User: The target is a histidine triad nucleotide-binding protein from Pseudomonadota: MSDTQFDANCIFCKIVKGEIPAKKVYEDDYAVVFHDINPQAEVHLLAIPKRHIVSTKELTDAETETIGRVMVAATKAALALGLDDGWRTIINTGRIGRQEVMHLHVHILGGSKVLPAMVKW

The starting design is a 71-residue minibinder: SRNRPALEYLEEFTPKQVRAFVDAVTANRDSEEAKELRALAARLEGGELSGAERRAFLERLADFYIRHGSQ

Structure prediction before any mutation:
């Protein structure tokens, strides 16, 4: 039941289905990685499961392989774009985390310059 | 009306793809702006917008996406 979830109102589900084009960098049976259309860094990718999983709050042991595959897909895409000196990975969860698309997505942010600090020390 | 990555991305969409994008980003929104964007998407798909009207619509759509759905 859950491994075929699709939400017709979800922009990322429409990208997975091919209804909305995306500049894809990597794709396999579990995940797709594509450029964010509103980039916040020189390179800004989104890695998503093909299944409609709303957020990290919905992950259980049954999703271990899927989330692992998403994270590996993100790495493959980042390296394919030459981010050999590192990048930042962000997963926003829920309202407090400022998640706005309710389909689990992993941000990859990188480029030629050191990224701004996330927190003050 | 500045060149923005979102506008450049949307300008390559077919009218059907623009309609699909608008439907996704305005889902569950009943504001006048959301209603207007859905109406413009339907008109674009029907071939009812000039090139200038299409450009203006896509600029509004990119702006809306950045304000409401880009995170």
């Amino acid at each position: 039941m859950s491994d075929t979830q699709f939400d017709a109102n979800c922009i990322f589900c429409k990208i997975v289905k091919g209804e909305i084009p995306a500049k894809k960098v990597y794709e396999d049976d579990y995940a797709v990685v594509f450029h964010d259309i509103n980039p916040q860094a020189e390179v800004h990718l989104l890695a998503i499961p093909k299944r409609h999983i709303v957020s990290t709050k919905e992950l259980t042991d049954a999703e271990t392989e899927t989330i692992g595959r998403v994270m590996v897909a993100a790495t493959k895409a980042a390296l394919a774009l030459g981010l050999d000196d590192g990048w930042r990975t962000i997963i926003n969860t829920g309202r407090i985390g400022r998640q706005e698309v309710m389909h689990l997505h992993v941000h990859i942010l990188g480029g030629s310059k050191v990224l701004p600090a996330m927190v003050k020390w | 009306s500045r060149n923005r990555p979102a506008l450049e991305y949307l300008e390559e969409f077919t009218p059907k793809q623009v309609r699909a994008f608008v439907d996704a980003v305005t889902a569950n929104r009943d504001s006048e702006e959301a209603k207007e964007l859905r109406a413009l998407a339907a008109r674009l798909e029907g071939g009812e917008l000039s090139g200038a009207e299409r450009r203006a619509f896509l600029e509004r759509l990119a702006d809306f996406y950045i304000r409401h759905g880009s995170q």

Where do they meet?

Model: The binder's first, second and fourth helices and its tail face a site made mostly of loops. The target offers a nonpolar patch around I11, I20, P21 and I37, with E100 and H105 near the binder's end. All structures and binding effects here come from prediction, not laboratory measurement.

User: Is the A6V candidate better, worse or the same for binding?

Model: Better, by prediction, so it becomes the working design. In helix 1, A6 makes a backbone hydrogen bond with the target's I37, whereas valine packs against that residue. The added nonpolar contact seems to outweigh the binder's P5 leaving the target's P39 and its S70 leaving N38.

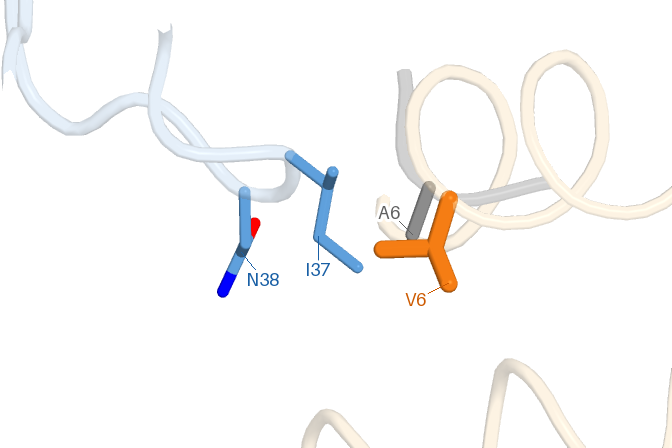
A6V beside target I37 and N38, with the old side chain gray, the new one orange and target residues blue. These views use one predicted model apiece and draw its polar contacts as dashes; the description keeps to bonds found in a majority of the models.

User: Is A24M likely to harm binding?

Model: Yes, the predicted harm is large, so the swap is dropped. A24 in helix 2 sits against the target's I11 and K14. With methionine, no reliable complex emerges, probably because the longer side chain lacks room.

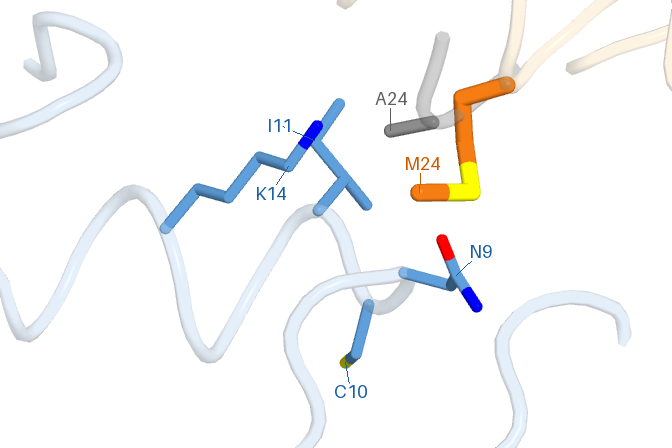
A24M with target N9, C10, I11 and K14.

User: If V25A were the only change, would binding stay the same?

Model: No, it is predicted to decrease, and valine stays. V25 in helix 2 only grazes the target's I11. Alanine has no lasting contact, and the binder's F21 slips off the target's I37, suggesting a shift in how the helix sits.

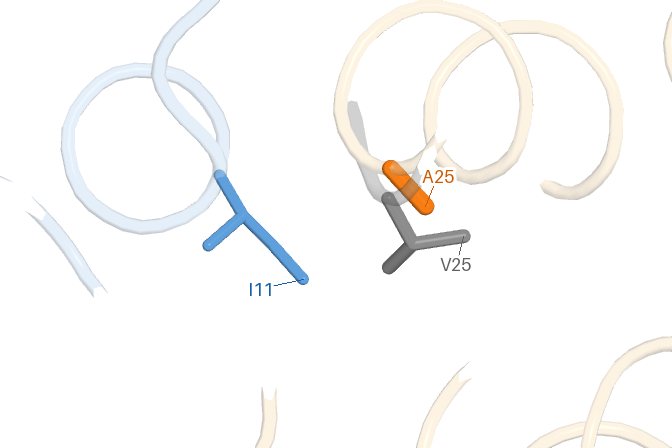
V25A with target I11.

User: Does Y9Q+Y65H help or hurt?

Model: Neither, as modelled, so it is not kept. In helix 1, Q9 rests on the target's K23 and I37 just as tyrosine does. In helix 4, H65 merely brushes I37 where Y65 lies against it, and the binder's F21 loses I37 too. Neither tyrosine appears essential.

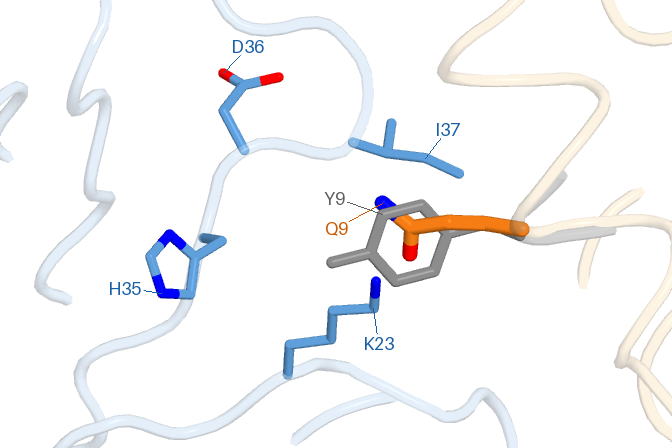
Y9Q with target K23, H35, D36 and I37.

User: Does the F13Y candidate bind less or more avidly than the working design?

Model: More avidly, the prediction says, and it is carried forward. Either ring, in the loop after helix 1, covers the target's I20 and P21, while the binder's A20 now also meets the target's E19. Tyrosine preserves the nonpolar face, but the contacts show no specific role for its hydroxyl.

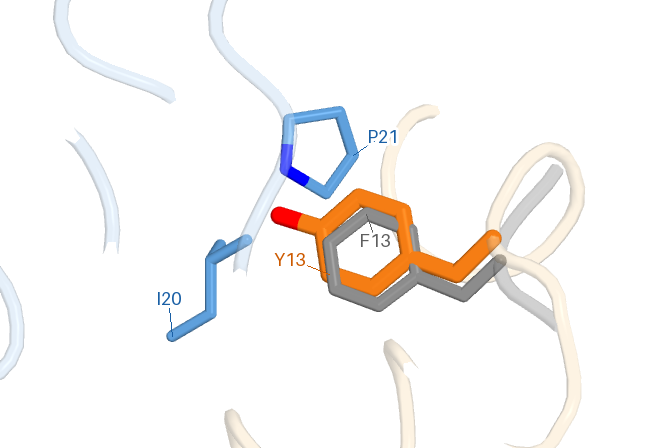
F13Y with target I20 and P21.

User: Is V25G better, worse or the same?

Model: Far worse in the prediction, and it is set aside. Valine's light touch on the target's I11 gives way to a complex that cannot be placed with confidence. Glycine can loosen a helix, which may matter in this particular sequence.

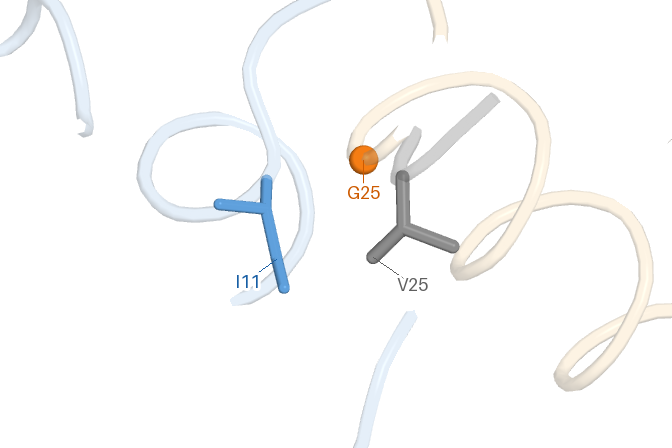
V25G with target I11.

User: Is H68N likely to be harmful?

Model: No, it is predicted to be neutral, and histidine remains. Neither side chain at this helix 4 position holds a steady contact with the target, so there is probably little to gain or lose.

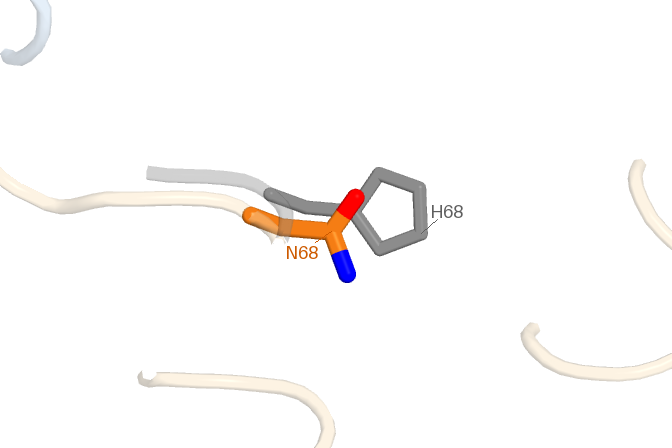
H68N, with no target residue near enough to draw.

User: Would binding stay the same with V25G+R29F?

Model: No, it is expected to fall sharply, so both swaps are discarded. Position 25 loses its slight contact with the target's I11, and the binder's A20 leaves the target's E19. Loop position 29 has no persistent contact as arginine or phenylalanine, so the ring apparently offers no compensation.

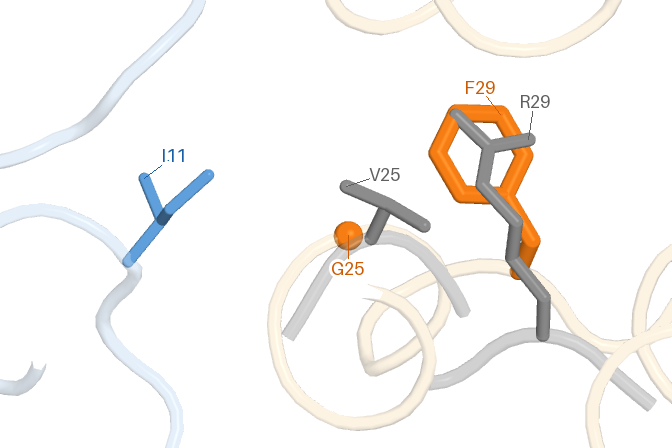
The V25G+R29F candidate with target I11.

User: Does F21D hurt or help?

Model: It hurts predicted binding badly, and phenylalanine stays. From helix 2, F21 reaches the target's I11, I20 and I37. Aspartate yields no trustworthy pose, plausibly because a short, charged group cannot replace a broad ring among isoleucines.

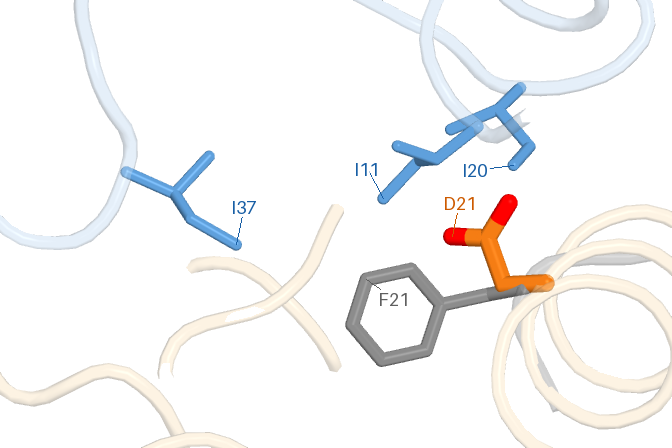
F21D laid onto the earlier design's pose, with target I11, I20 and I37.

User: Does A24L bind less or more avidly?

Model: Much less avidly, as computed, so it is not adopted. Alanine fits against the target's I11 and K14, but leucine leaves the binding mode uncertain. As with methionine, being nonpolar does not seem to make up for bulk.

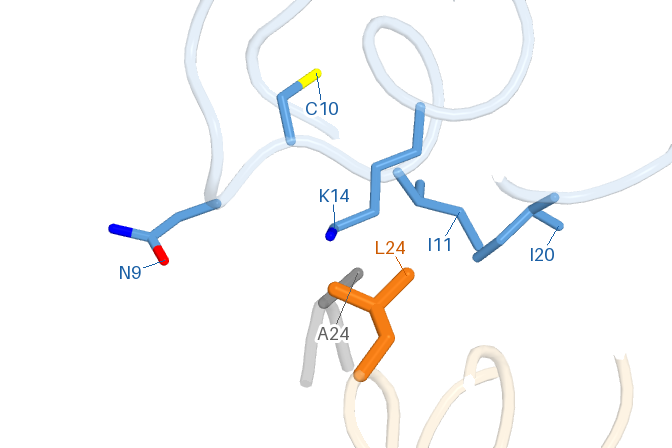
A24L with target N9, C10, I11, K14 and I20.

User: Is F21I better, worse or the same?

Model: Far worse by prediction, and it is dropped. The ring's contacts with the target's I11, I20 and I37 are replaced by no dependable arrangement. Isoleucine is nonpolar too, so the ring's reach and flat shape probably matter.

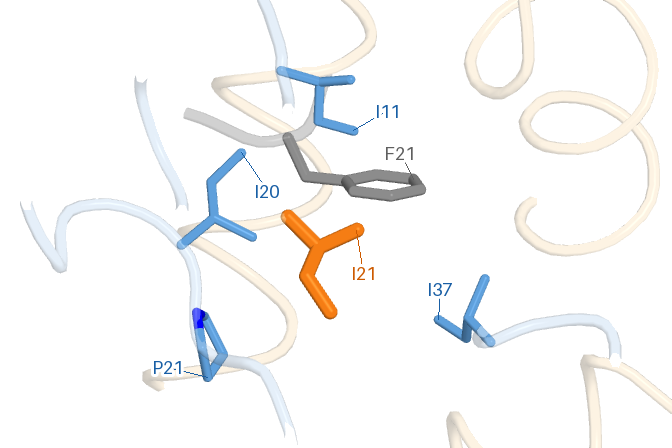
F21I with target I11, I20, P21 and I37.

User: Is A24K likely to harm binding?

Model: Yes, severely in the model, so alanine stays. Its fit against the target's I11 and K14 is lost, with no credible pose instead. Lysine brings a positive charge near K14, but crowding is the explanation that covers all three replacements.

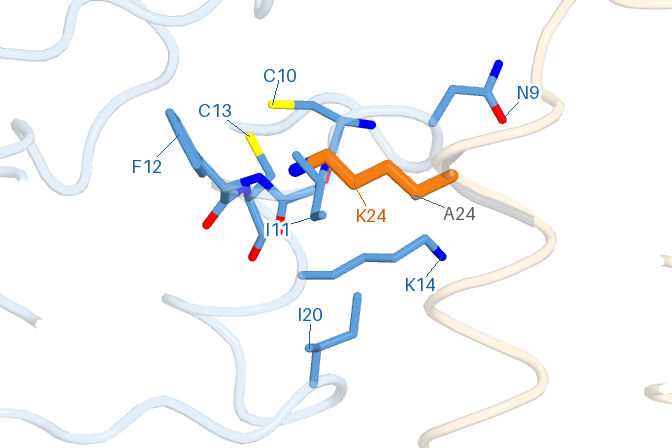
A24K laid onto the earlier design's pose, with target residues N9 through K14 and I20.

User: With V6I alone, would binding stay the same?

Model: Yes, about the same is predicted, and valine is retained. V6 lies against the target's I37 and N38. Isoleucine keeps I37 and forms a backbone hydrogen bond with it, but gives up N38. Either branched side chain seems to suit the spot.

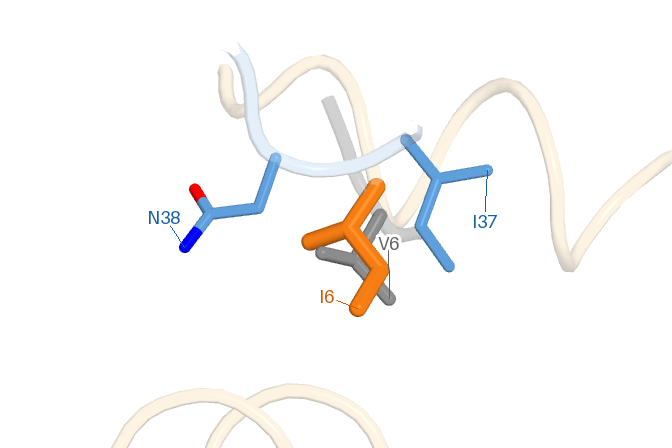
V6I with target I37 and N38.

User: Does G69L help or hurt?

Model: It helps predicted binding and joins the working design. G69, in the tail after helix 4, only skims the target's E100. Leucine settles against the target's V101, likely giving the tail a nonpolar anchor that glycine cannot supply.

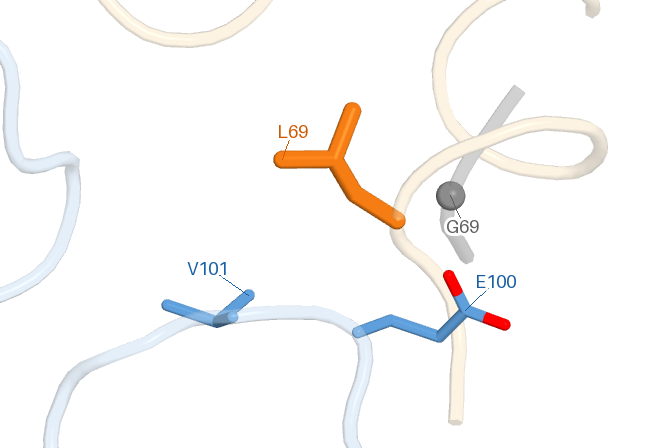
G69L with target E100 and V101.

User: With L69 present, does H68N bind less or more avidly?

Model: About equally, by prediction, so histidine stays again. Both side chains now brush the target's E100, apparently too lightly for their difference to count.

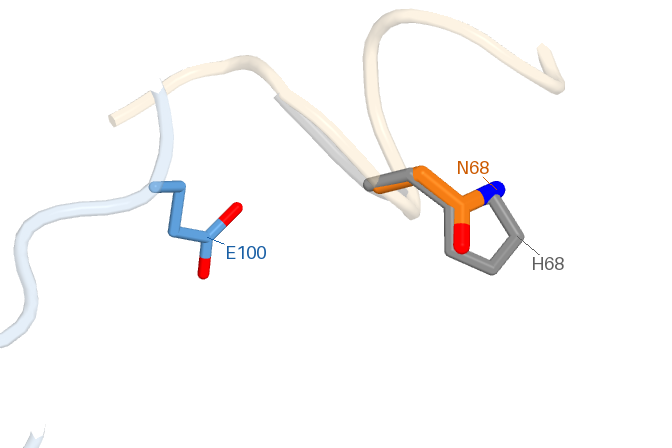
H68N with target E100.

User: Is Y9T+V25G better, worse or the same?

Model: Better in the prediction, and both swaps are kept. T9 holds the target's I37 but releases K23, while G25 grazes I11 as valine does. The binder's A24 gains the target's N9 and C10, and the L69 backbone hydrogen-bonds to E100. Meanwhile the binder's A20 loses the target's E19, F21 loses I37, and S70 loses a hydrogen bond to N38.

The smaller side chains may let the binder reseat itself. Neither swap can take the credit alone, and since the earlier V25G candidates lack both T9 and L69, glycine's effect seems to depend on the surrounding sequence.

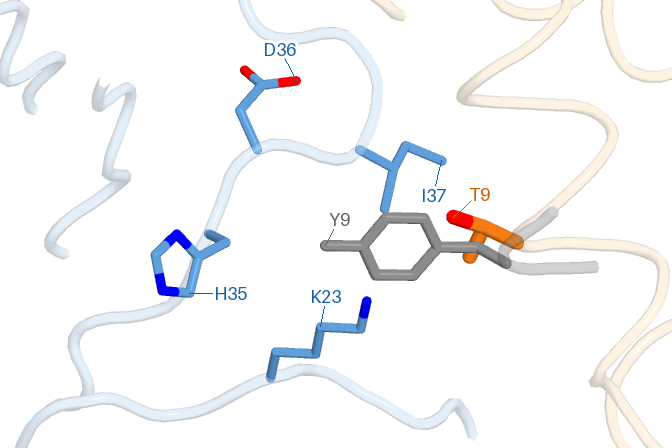
Y9T with target K23, H35, D36 and I37.

User: Which design comes out best overall?

Model: The one carrying A6V+Y9T+F13Y+V25G+G69L, which has a confidently modelled interface and is predicted to bind far better than the start: SRNRPVLETLEEYTPKQVRAFVDAGTANRDSEEAKELRALAARLEGGELSGAERRAFLERLADFYIRHLSQ

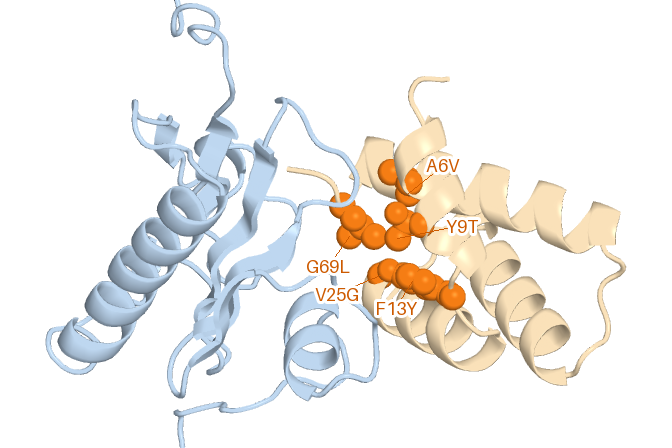
The final complex, with the target pale blue, the binder pale orange and side chains that differ from the start as orange spheres.

User: What does this target want from a binder?

Model: The predictions favor nonpolar side chains sized to fit. At the center, the binder's F21 sets a ring against the target's I11 and I20, while a small A24 nestles against the target's N9, C10, I11 and K14. Valine or isoleucine at binder position 6 suits the target's I37, which the binder's T9 and Y65 also touch. Tyrosine at position 13 covers the target's I20 and P21. In the tail, leucine at 69 meets the target's V101, and backbone hydrogen bonds reach E100 and H105. Position 68 accepts histidine or asparagine.

The predictions argue against bulk at 24, against trading the ring at 21 for a charged or branched side chain, and against shrinking 25 in isolation. Glycine there is favored only in the design that also has T9 and L69.